The binder covers a mostly helical surface on the DUF2513 domain-containing protein from Brucella, where a stretch rich in charged and polar side chains lies beside a more hydrophobic patch. The binder is a nanobody, and it reaches this surface with its three CDR loops and part of its framework. All structures and binding effects here are computed, and it would take experiments to confirm them.

Target sequence: MKLEIDLMRDLLLHIEESASDPISSLTDIVIPSWSKEQIDYHVLQAQEAGFLQAHIDTMPMPEDPMRIEVHYEVMRLTFAGHEFLSAIRQPKHWKVIKSGAKGLGLASLSAIGSFAQAYAKSQIEKHFGVQI

Starting nanobody: EVQLVESGGGLVQAGGSLRLFCAASGFTFSSYLMAWLRQAPGKRREWVALIFQSGSTSYADSVKDRFTISRDNAKNTVSLQMNSLKPEDTAIYFCARLVDLEVDLWGQGTQVTVSS

The predicted pose of the binder on its target:
């Protein structure tokens, strides 16, 4: 299953918008244009990268043990998840971050996250003092 | 109401130390990138330090190794420890909240004056 960075952004935005209180959790997330299998994989990847807090169980499917069934309860974005989302939420920033990550050959969510942080620092430095 | 309130400013001699505090009301710091900025008389407002939601930090070159930004998400505060203060550090210091890499909320500011 391939990492789709547009799906990762859509997933994190969905979780942020849907998380209304500290005890609520999300199961069976649906995002148009993405399959359940793709979404489930990205939930796993996001937790592995430290972007969300969730309880996740995986097990072989009863009718096809070569496939895995994923069950999750996503509670919230972590601090790292909020940090990443802050850099990528606006389309103008996301466009630059996608293009830069592709140009640098970044293939892991952790590497893309580090790149997004560096971009965020540069943007804040660029805008400093202009807002008076 | 949503606001930021700075405190801890004052008069200090060169070489001294001071700790600034920023308290939020009406929102929780933990979801936001937070920063300290400063404005000296007759100069533009400049960034001093920023702290990401993850706790990662960045500093302006003029304050590196002298200033330390930190956050206490349990107390909903951000602080700035300022050591080895110089007269050129004299300014009004502002706490700021950033949304999507832009400042969307400023505090009132706290005056720091460093005498020689």

Residues are numbered sequentially along each chain, not by an antibody scheme. At the start, CDR1 and CDR2 meet target F79, E83 and Q117, CDR3 reaches the basic residues R89 and K92, and the framework covers F128. Each round makes one or more replacements in the parent, the best design so far, and is judged against it.

## Round 1: S56→Y

In CDR2, S56→Y is predicted to diminish binding. The serine hydrogen-bonds to target Q117, whereas the tyrosine variant cannot be placed reliably on the target. A large ring may not fit where a short hydroxyl side chain does.

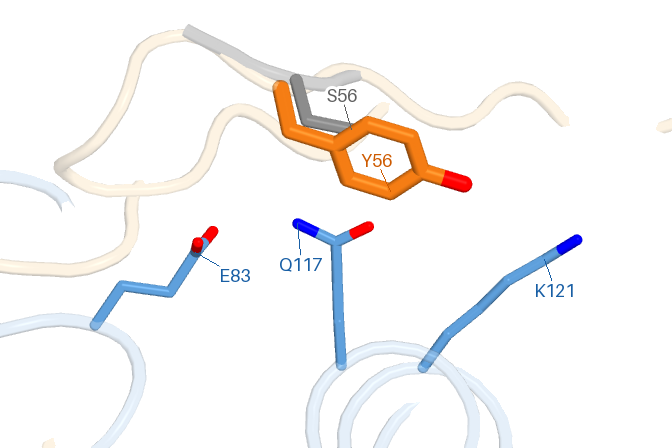
S56→Y near target E83, Q117 and K121, with the old side chain gray, the new one orange and target residues blue. Throughout, dashed lines are the polar contacts of just the one model drawn; only those that persist from model to model count as bonds in the text.

## Round 2: S31→T

Predicted affinity rises with S31→T in CDR1. Serine has no steady partner here, but threonine rests against target H82. Its extra methyl group probably reaches the histidine ring while adding little bulk. This design becomes the parent.

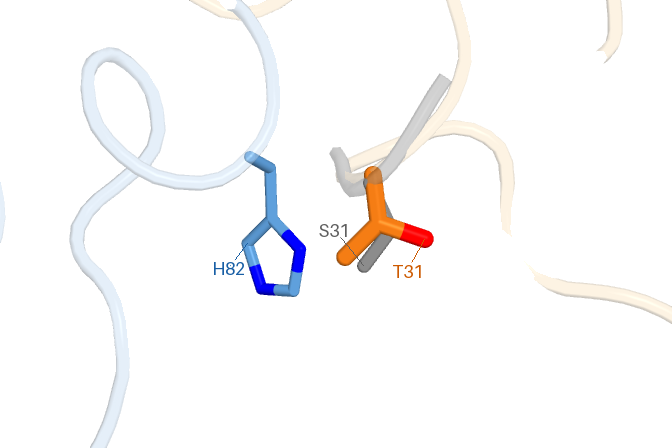
S31→T beside target H82.

## Round 3: D100→S

The CDR3 replacement D100→S is expected to reduce affinity sharply. Aspartate lies against target R89 and Q90, forming a salt bridge with the first and a hydrogen bond with the second. Serine hydrogen-bonds to R89 and still touches Q90, but it is neutral, so the lost charge pairing is the likely cost.

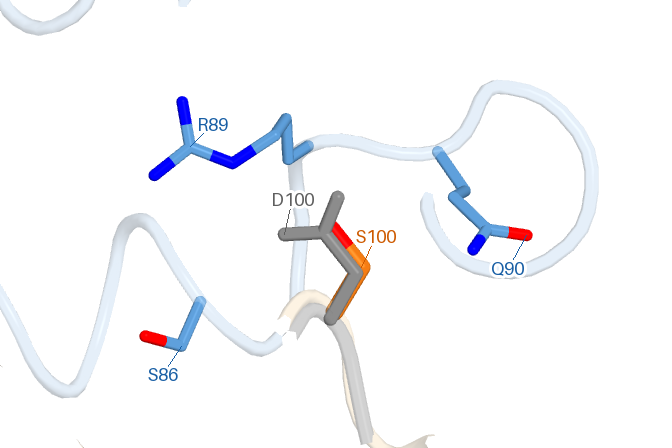
D100→S with target S86, R89 and Q90.

## Round 4: T31→D

With T31→D in CDR1, predicted binding is much weaker. Aspartate touches target H82 as threonine does, but elsewhere binder L101 loses contact with target Y119. A carboxylate is costly to remove from water and may suit this spot poorly.

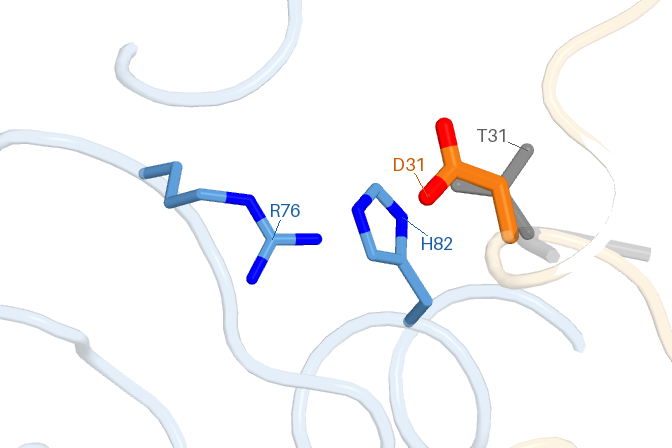
T31→D near target R76 and H82.

## Round 5: D100→Y

By the model, D100→Y makes the nanobody far less likely to bind. No dependable bound structure emerges, so the new contacts are unknown. Tyrosine cannot reproduce the salt bridge to target R89, and its bulk may also crowd CDR3.

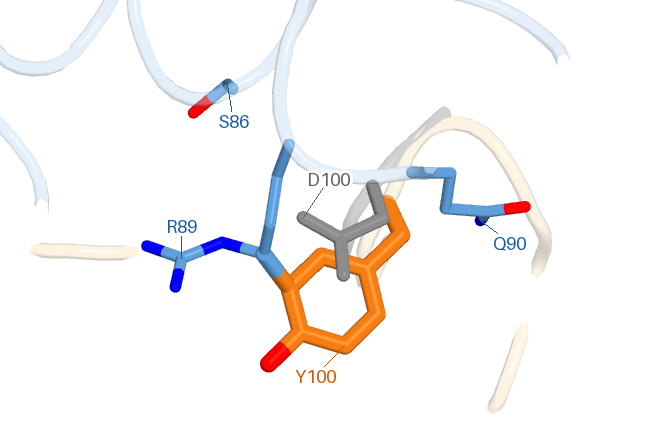
D100→Y with target S86, R89 and Q90.

## Round 6: D100→N

Predicted affinity falls with D100→N. Asparagine hydrogen-bonds to target R89 and touches Q90, but the salt bridge and the hydrogen bond to Q90 are gone. Because asparagine has nearly the shape of aspartate without its charge, the comparison suggests that the charge itself matters.

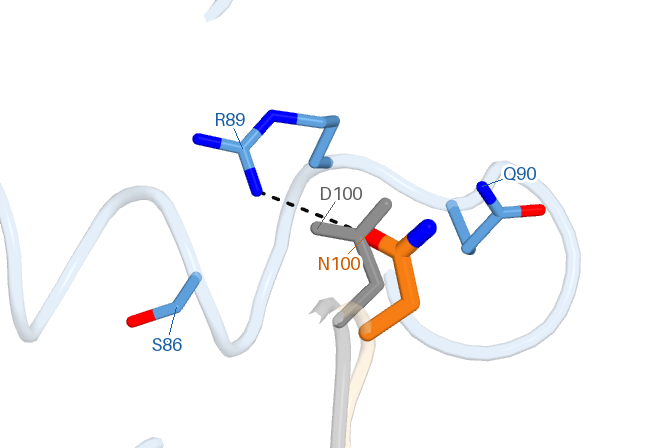
D100→N beside target S86, R89 and Q90.

## Round 7: T31→F

T31→F is expected to reduce affinity. Both side chains lean on target H82, so the contacts do not explain the difference. Among the residues tried singly at this CDR1 position, small, branched threonine appears to fit best.

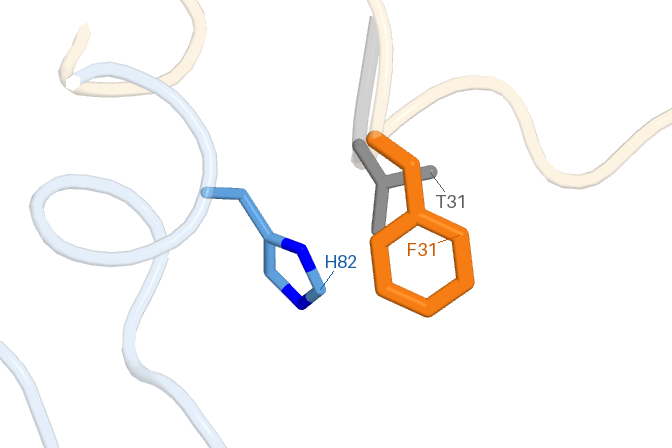
T31→F next to target H82.

## Round 8: S54→R

Predicted binding is weaker with S54→R in CDR2. Serine hydrogen-bonds to target E83 through both backbone and side chain. Arginine keeps the backbone bond, forms a salt bridge with E83 and reaches target F79 and A80. Elsewhere, however, binder S58 loses its packing against target K121, as does binder L101 against target Y119. The long side chain may shift the nanobody, costing more than the salt bridge gains.

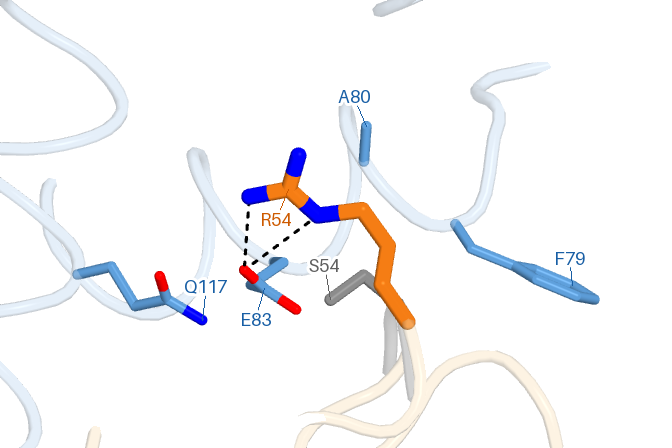
S54→R among target F79, A80, E83 and Q117.

## Round 9: Positions 53, 58, 98 and 103

Together, Q53→I, S58→N, L98→I and V103→I are predicted to diminish binding greatly. In the parent's CDR2, Q53 sits against target F79, H82 and E83 and hydrogen-bonds to S86, while S58 touches target K121 and hydrogen-bonds to E125. In CDR3, L98 and V103 meet target I124 and F128, respectively. The variant's placement is uncertain. Isoleucine cannot make glutamine's hydrogen bond, but no single replacement can be blamed.

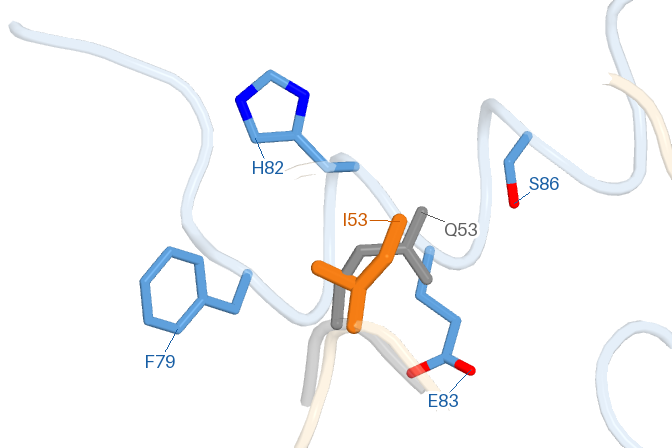
Q53→I with target F79, H82, E83 and S86.

## Round 10: L98→F

L98→F in CDR3 is predicted to boost binding. Leucine touches only target I124, while phenylalanine spans both I124 and F128. Binder W47 also gains a backbone-to-backbone hydrogen bond with target F128. The ring probably fills this hydrophobic patch more completely and helps seat the framework. The new parent carries both T31 and F98.

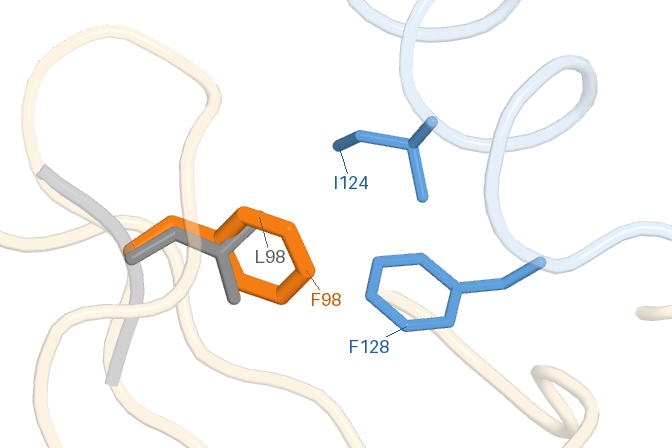
L98→F beside target I124 and F128.

## Round 11: Positions 31, 53, 56 and 58

Predicted affinity falls steeply with T31→S, Q53→E, S56→A and S58→E. The model finds no trustworthy arrangement for this complex. The set removes the threonine that meets target H82 and the serine hydroxyls that bond to target Q117 and K121. It also puts an acid where binder Q53 touches target E83, so repulsion is plausible, although the effects cannot be separated.

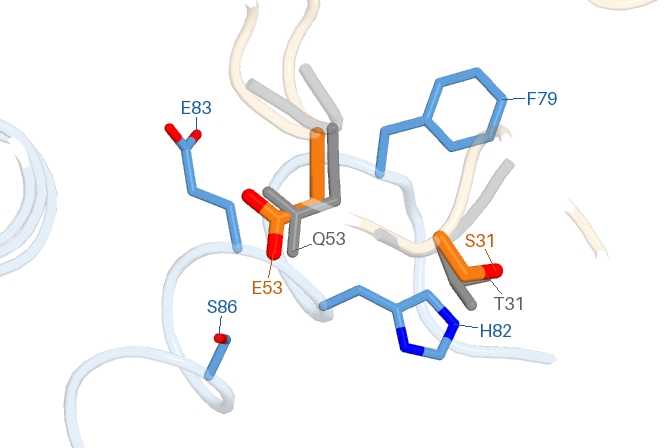
Q53→E and T31→S near target F79, H82, E83 and S86.

## Round 12: The same positions again

Combining T31→S, Q53→D, S56→F and S58→E leaves the nanobody much less likely to bind, by the model. The same parent contacts are at stake, and again the new ones cannot be read. An acid near target E83 and a ring in place of the hydroxyl that bonds to target Q117 may both contribute.

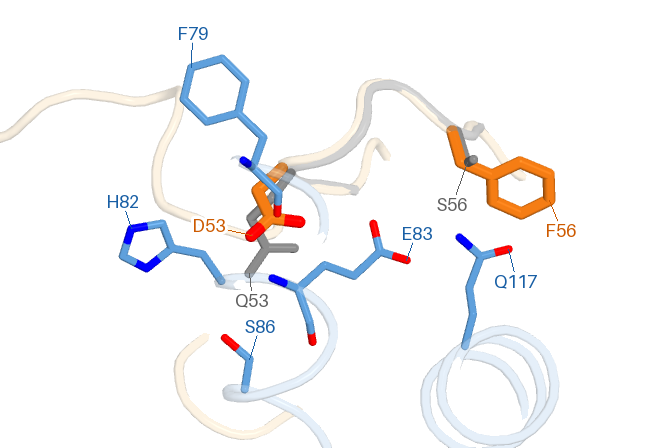
Q53→D and S56→F, laid onto the parent's pose, with target F79, H82, E83, S86 and Q117.

## Round 13: D100→S with F98

D100→S, now made in the parent carrying F98, is predicted to diminish binding. Serine hydrogen-bonds to target R89 and, through its backbone, to Q90, but the salt bridge disappears, and binder S54 loses a contact with target A80. The penalty is milder than in round 3, yet hydrogen bonds still seem an incomplete substitute for the charge.

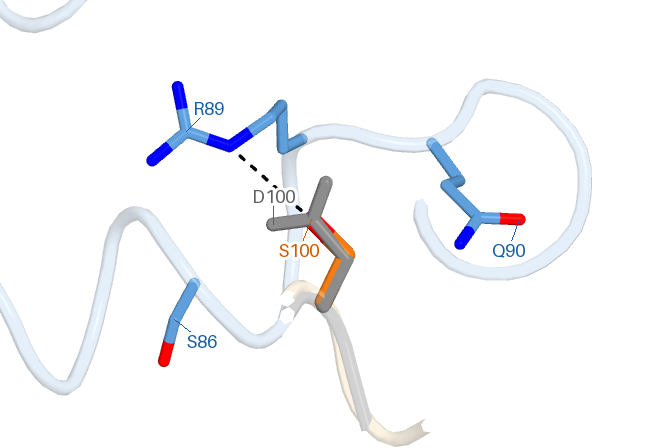
D100→S near target S86, R89 and Q90.

## Round 14: L101→Y

L101→Y in CDR3 is expected to reduce affinity greatly. Leucine nestles among target A87, H93, Y119, A120 and Q123. Tyrosine keeps these neighbors and adds a hydrogen bond to the backbone of A87, but binder D100 loses its packing and salt bridge with target R89. The pocket may accept the larger ring only by displacing the adjacent part of the loop.

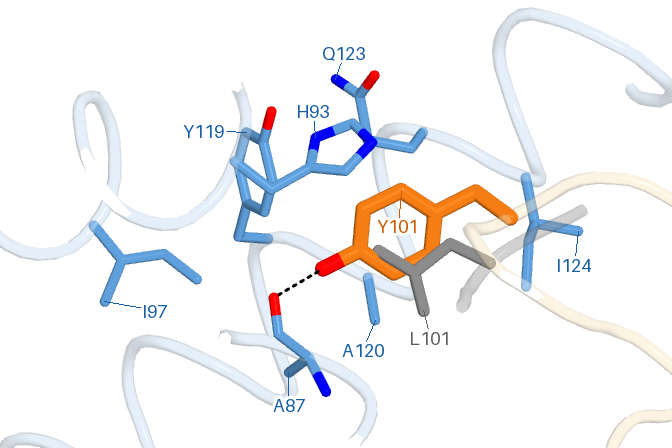
L101→Y among target A87, H93, Y119, A120 and Q123.

## Round 15: Positions 29, 30, 99 and 100

Predicted binding is stronger with F29→V, S30→P, V99→E and D100→S. In CDR1, neither residue at position 29 has a steady target contact, and P30 touches target F79 as serine did. In CDR3, V99 has no lasting partner, but E99 forms a salt bridge with target R89. Binder S100 lies against R89 and Q90 and hydrogen-bonds to both, using its backbone for Q90.

D100→S alone is unfavorable in rounds 3 and 13, so a reasonable inference is that E99 takes over the charge pairing. No variant isolates E99, however, and the CDR1 changes may contribute. All four replacements pass into the new parent.

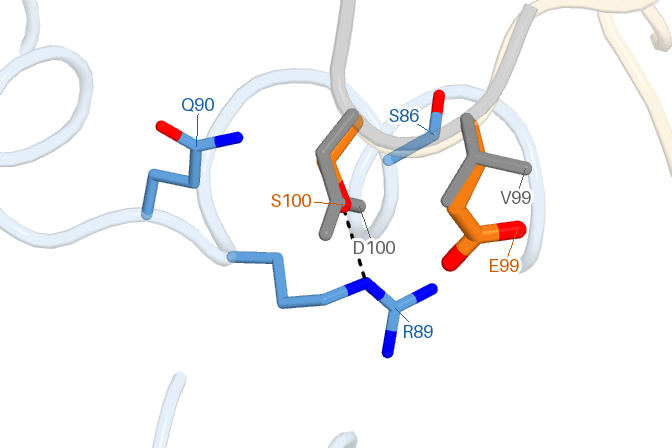
D100→S and V99→E with target S86, R89 and Q90.

## Round 16: Positions 31, 50, 52 and 101

With T31→R, L50→A, F52→Y and L101→M, predicted affinity falls sharply. In the parent, T31 meets target H82, L50 meets target I124, F52 lies against target E83 and Q117, and L101 fills its pocket. The variant has no reliably modelled position. Alanine may leave a gap over I124, and arginine may be too large beside H82, but neither idea is tested alone.

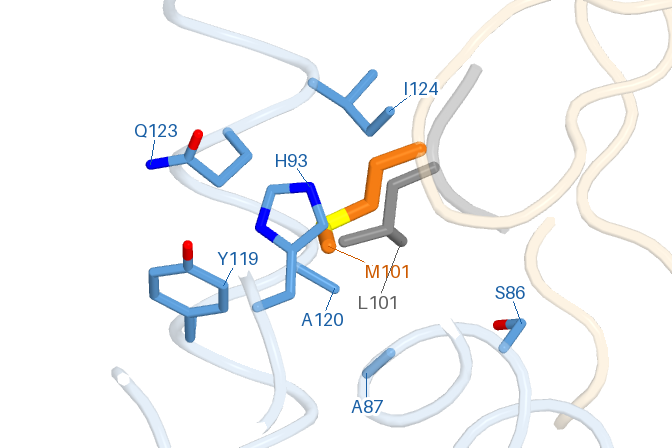
L101→M among target A87, H93, Y119, A120 and Q123.

## Round 17: S100→I

S100→I makes binding far less likely, by the model. Serine hydrogen-bonds to target R89 and Q90, while the isoleucine variant's contacts cannot be assigned with confidence. Since binder E99 is still present, the result suggests that a bulky, nonpolar side chain suits this polar site poorly even with an acid next door.

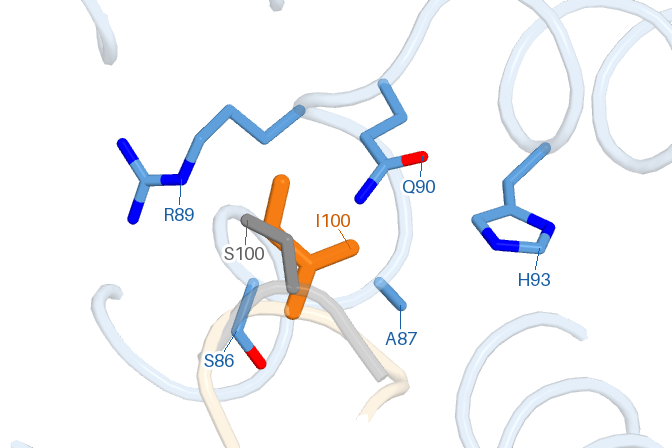
S100→I, laid onto the parent's pose, with target S86, A87, R89, Q90 and H93.

## Round 18: F98→T

Predicted binding is far weaker with F98→T. Threonine still touches target I124 but no longer reaches F128. Binder L33 also parts from I124, binder R44 loses its packing against target Q131, and binder W47 loses its backbone hydrogen bond to F128. As in round 10, the ring appears to support the contacts around it.

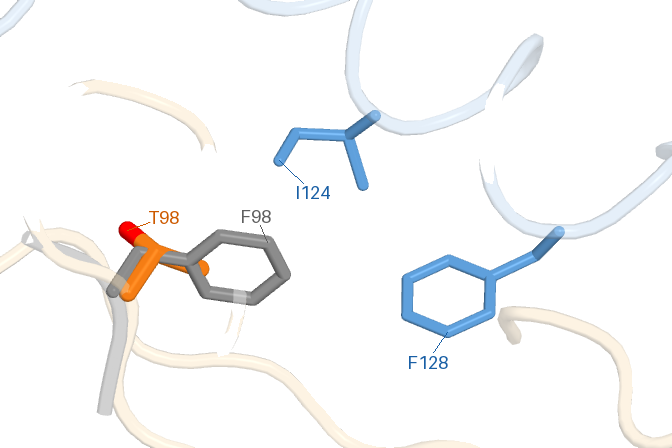
F98→T beside target I124 and F128.

## What this target wants

The best design is that of round 15, which carries F29→V, S30→P, S31→T, L98→F, V99→E and D100→S. Its predicted binding is much stronger than that of the starting nanobody, and its interface is modelled with confidence.

Final nanobody: EVQLVESGGGLVQAGGSLRLFCAASGFTVPTYLMAWLRQAPGKRREWVALIFQSGSTSYADSVKDRFTISRDNAKNTVSLQMNSLKPEDTAIYFCARFESLEVDLWGQGTQVTVSS

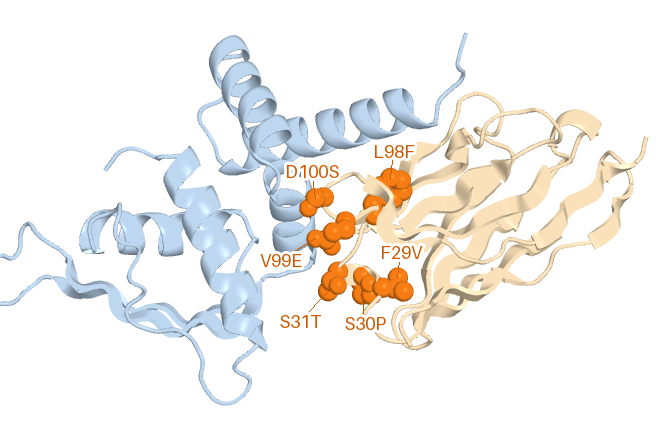
The final complex, with the target pale blue, the binder pale orange and the side chains that differ from the start as orange spheres.

The predictions favor broad hydrophobic cover of target I124 and F128, with phenylalanine at binder position 98 joined by L33, L37, W47, L50, V103 and W106. They also favor an acid in CDR3 paired with target R89, supplied either by D100 or by E99 next to a small, polar S100. Binder E102 pairs with target K92, though its contribution is untested. Leucine suits binder position 101, in the pocket around target A87, H93 and Y119.

In CDR1 and CDR2, the model prefers modest, neutral, polar side chains: threonine at 31 against target H82, and serines at 54 and 56 bonding to target E83 and Q117. Binder F52, Q53 and S58 also line the interface, but are changed only in groups, so their individual needs are less certain.

The predictions disfavor leaving target R89 without an acidic partner, shrinking binder position 98, placing an acid at 31, or putting large side chains at 31, 54, 56 or 100 or a tyrosine at 101. A new salt bridge or hydrogen bond can come with lower predicted affinity when other contacts give way, so each replacement is best judged across the whole interface.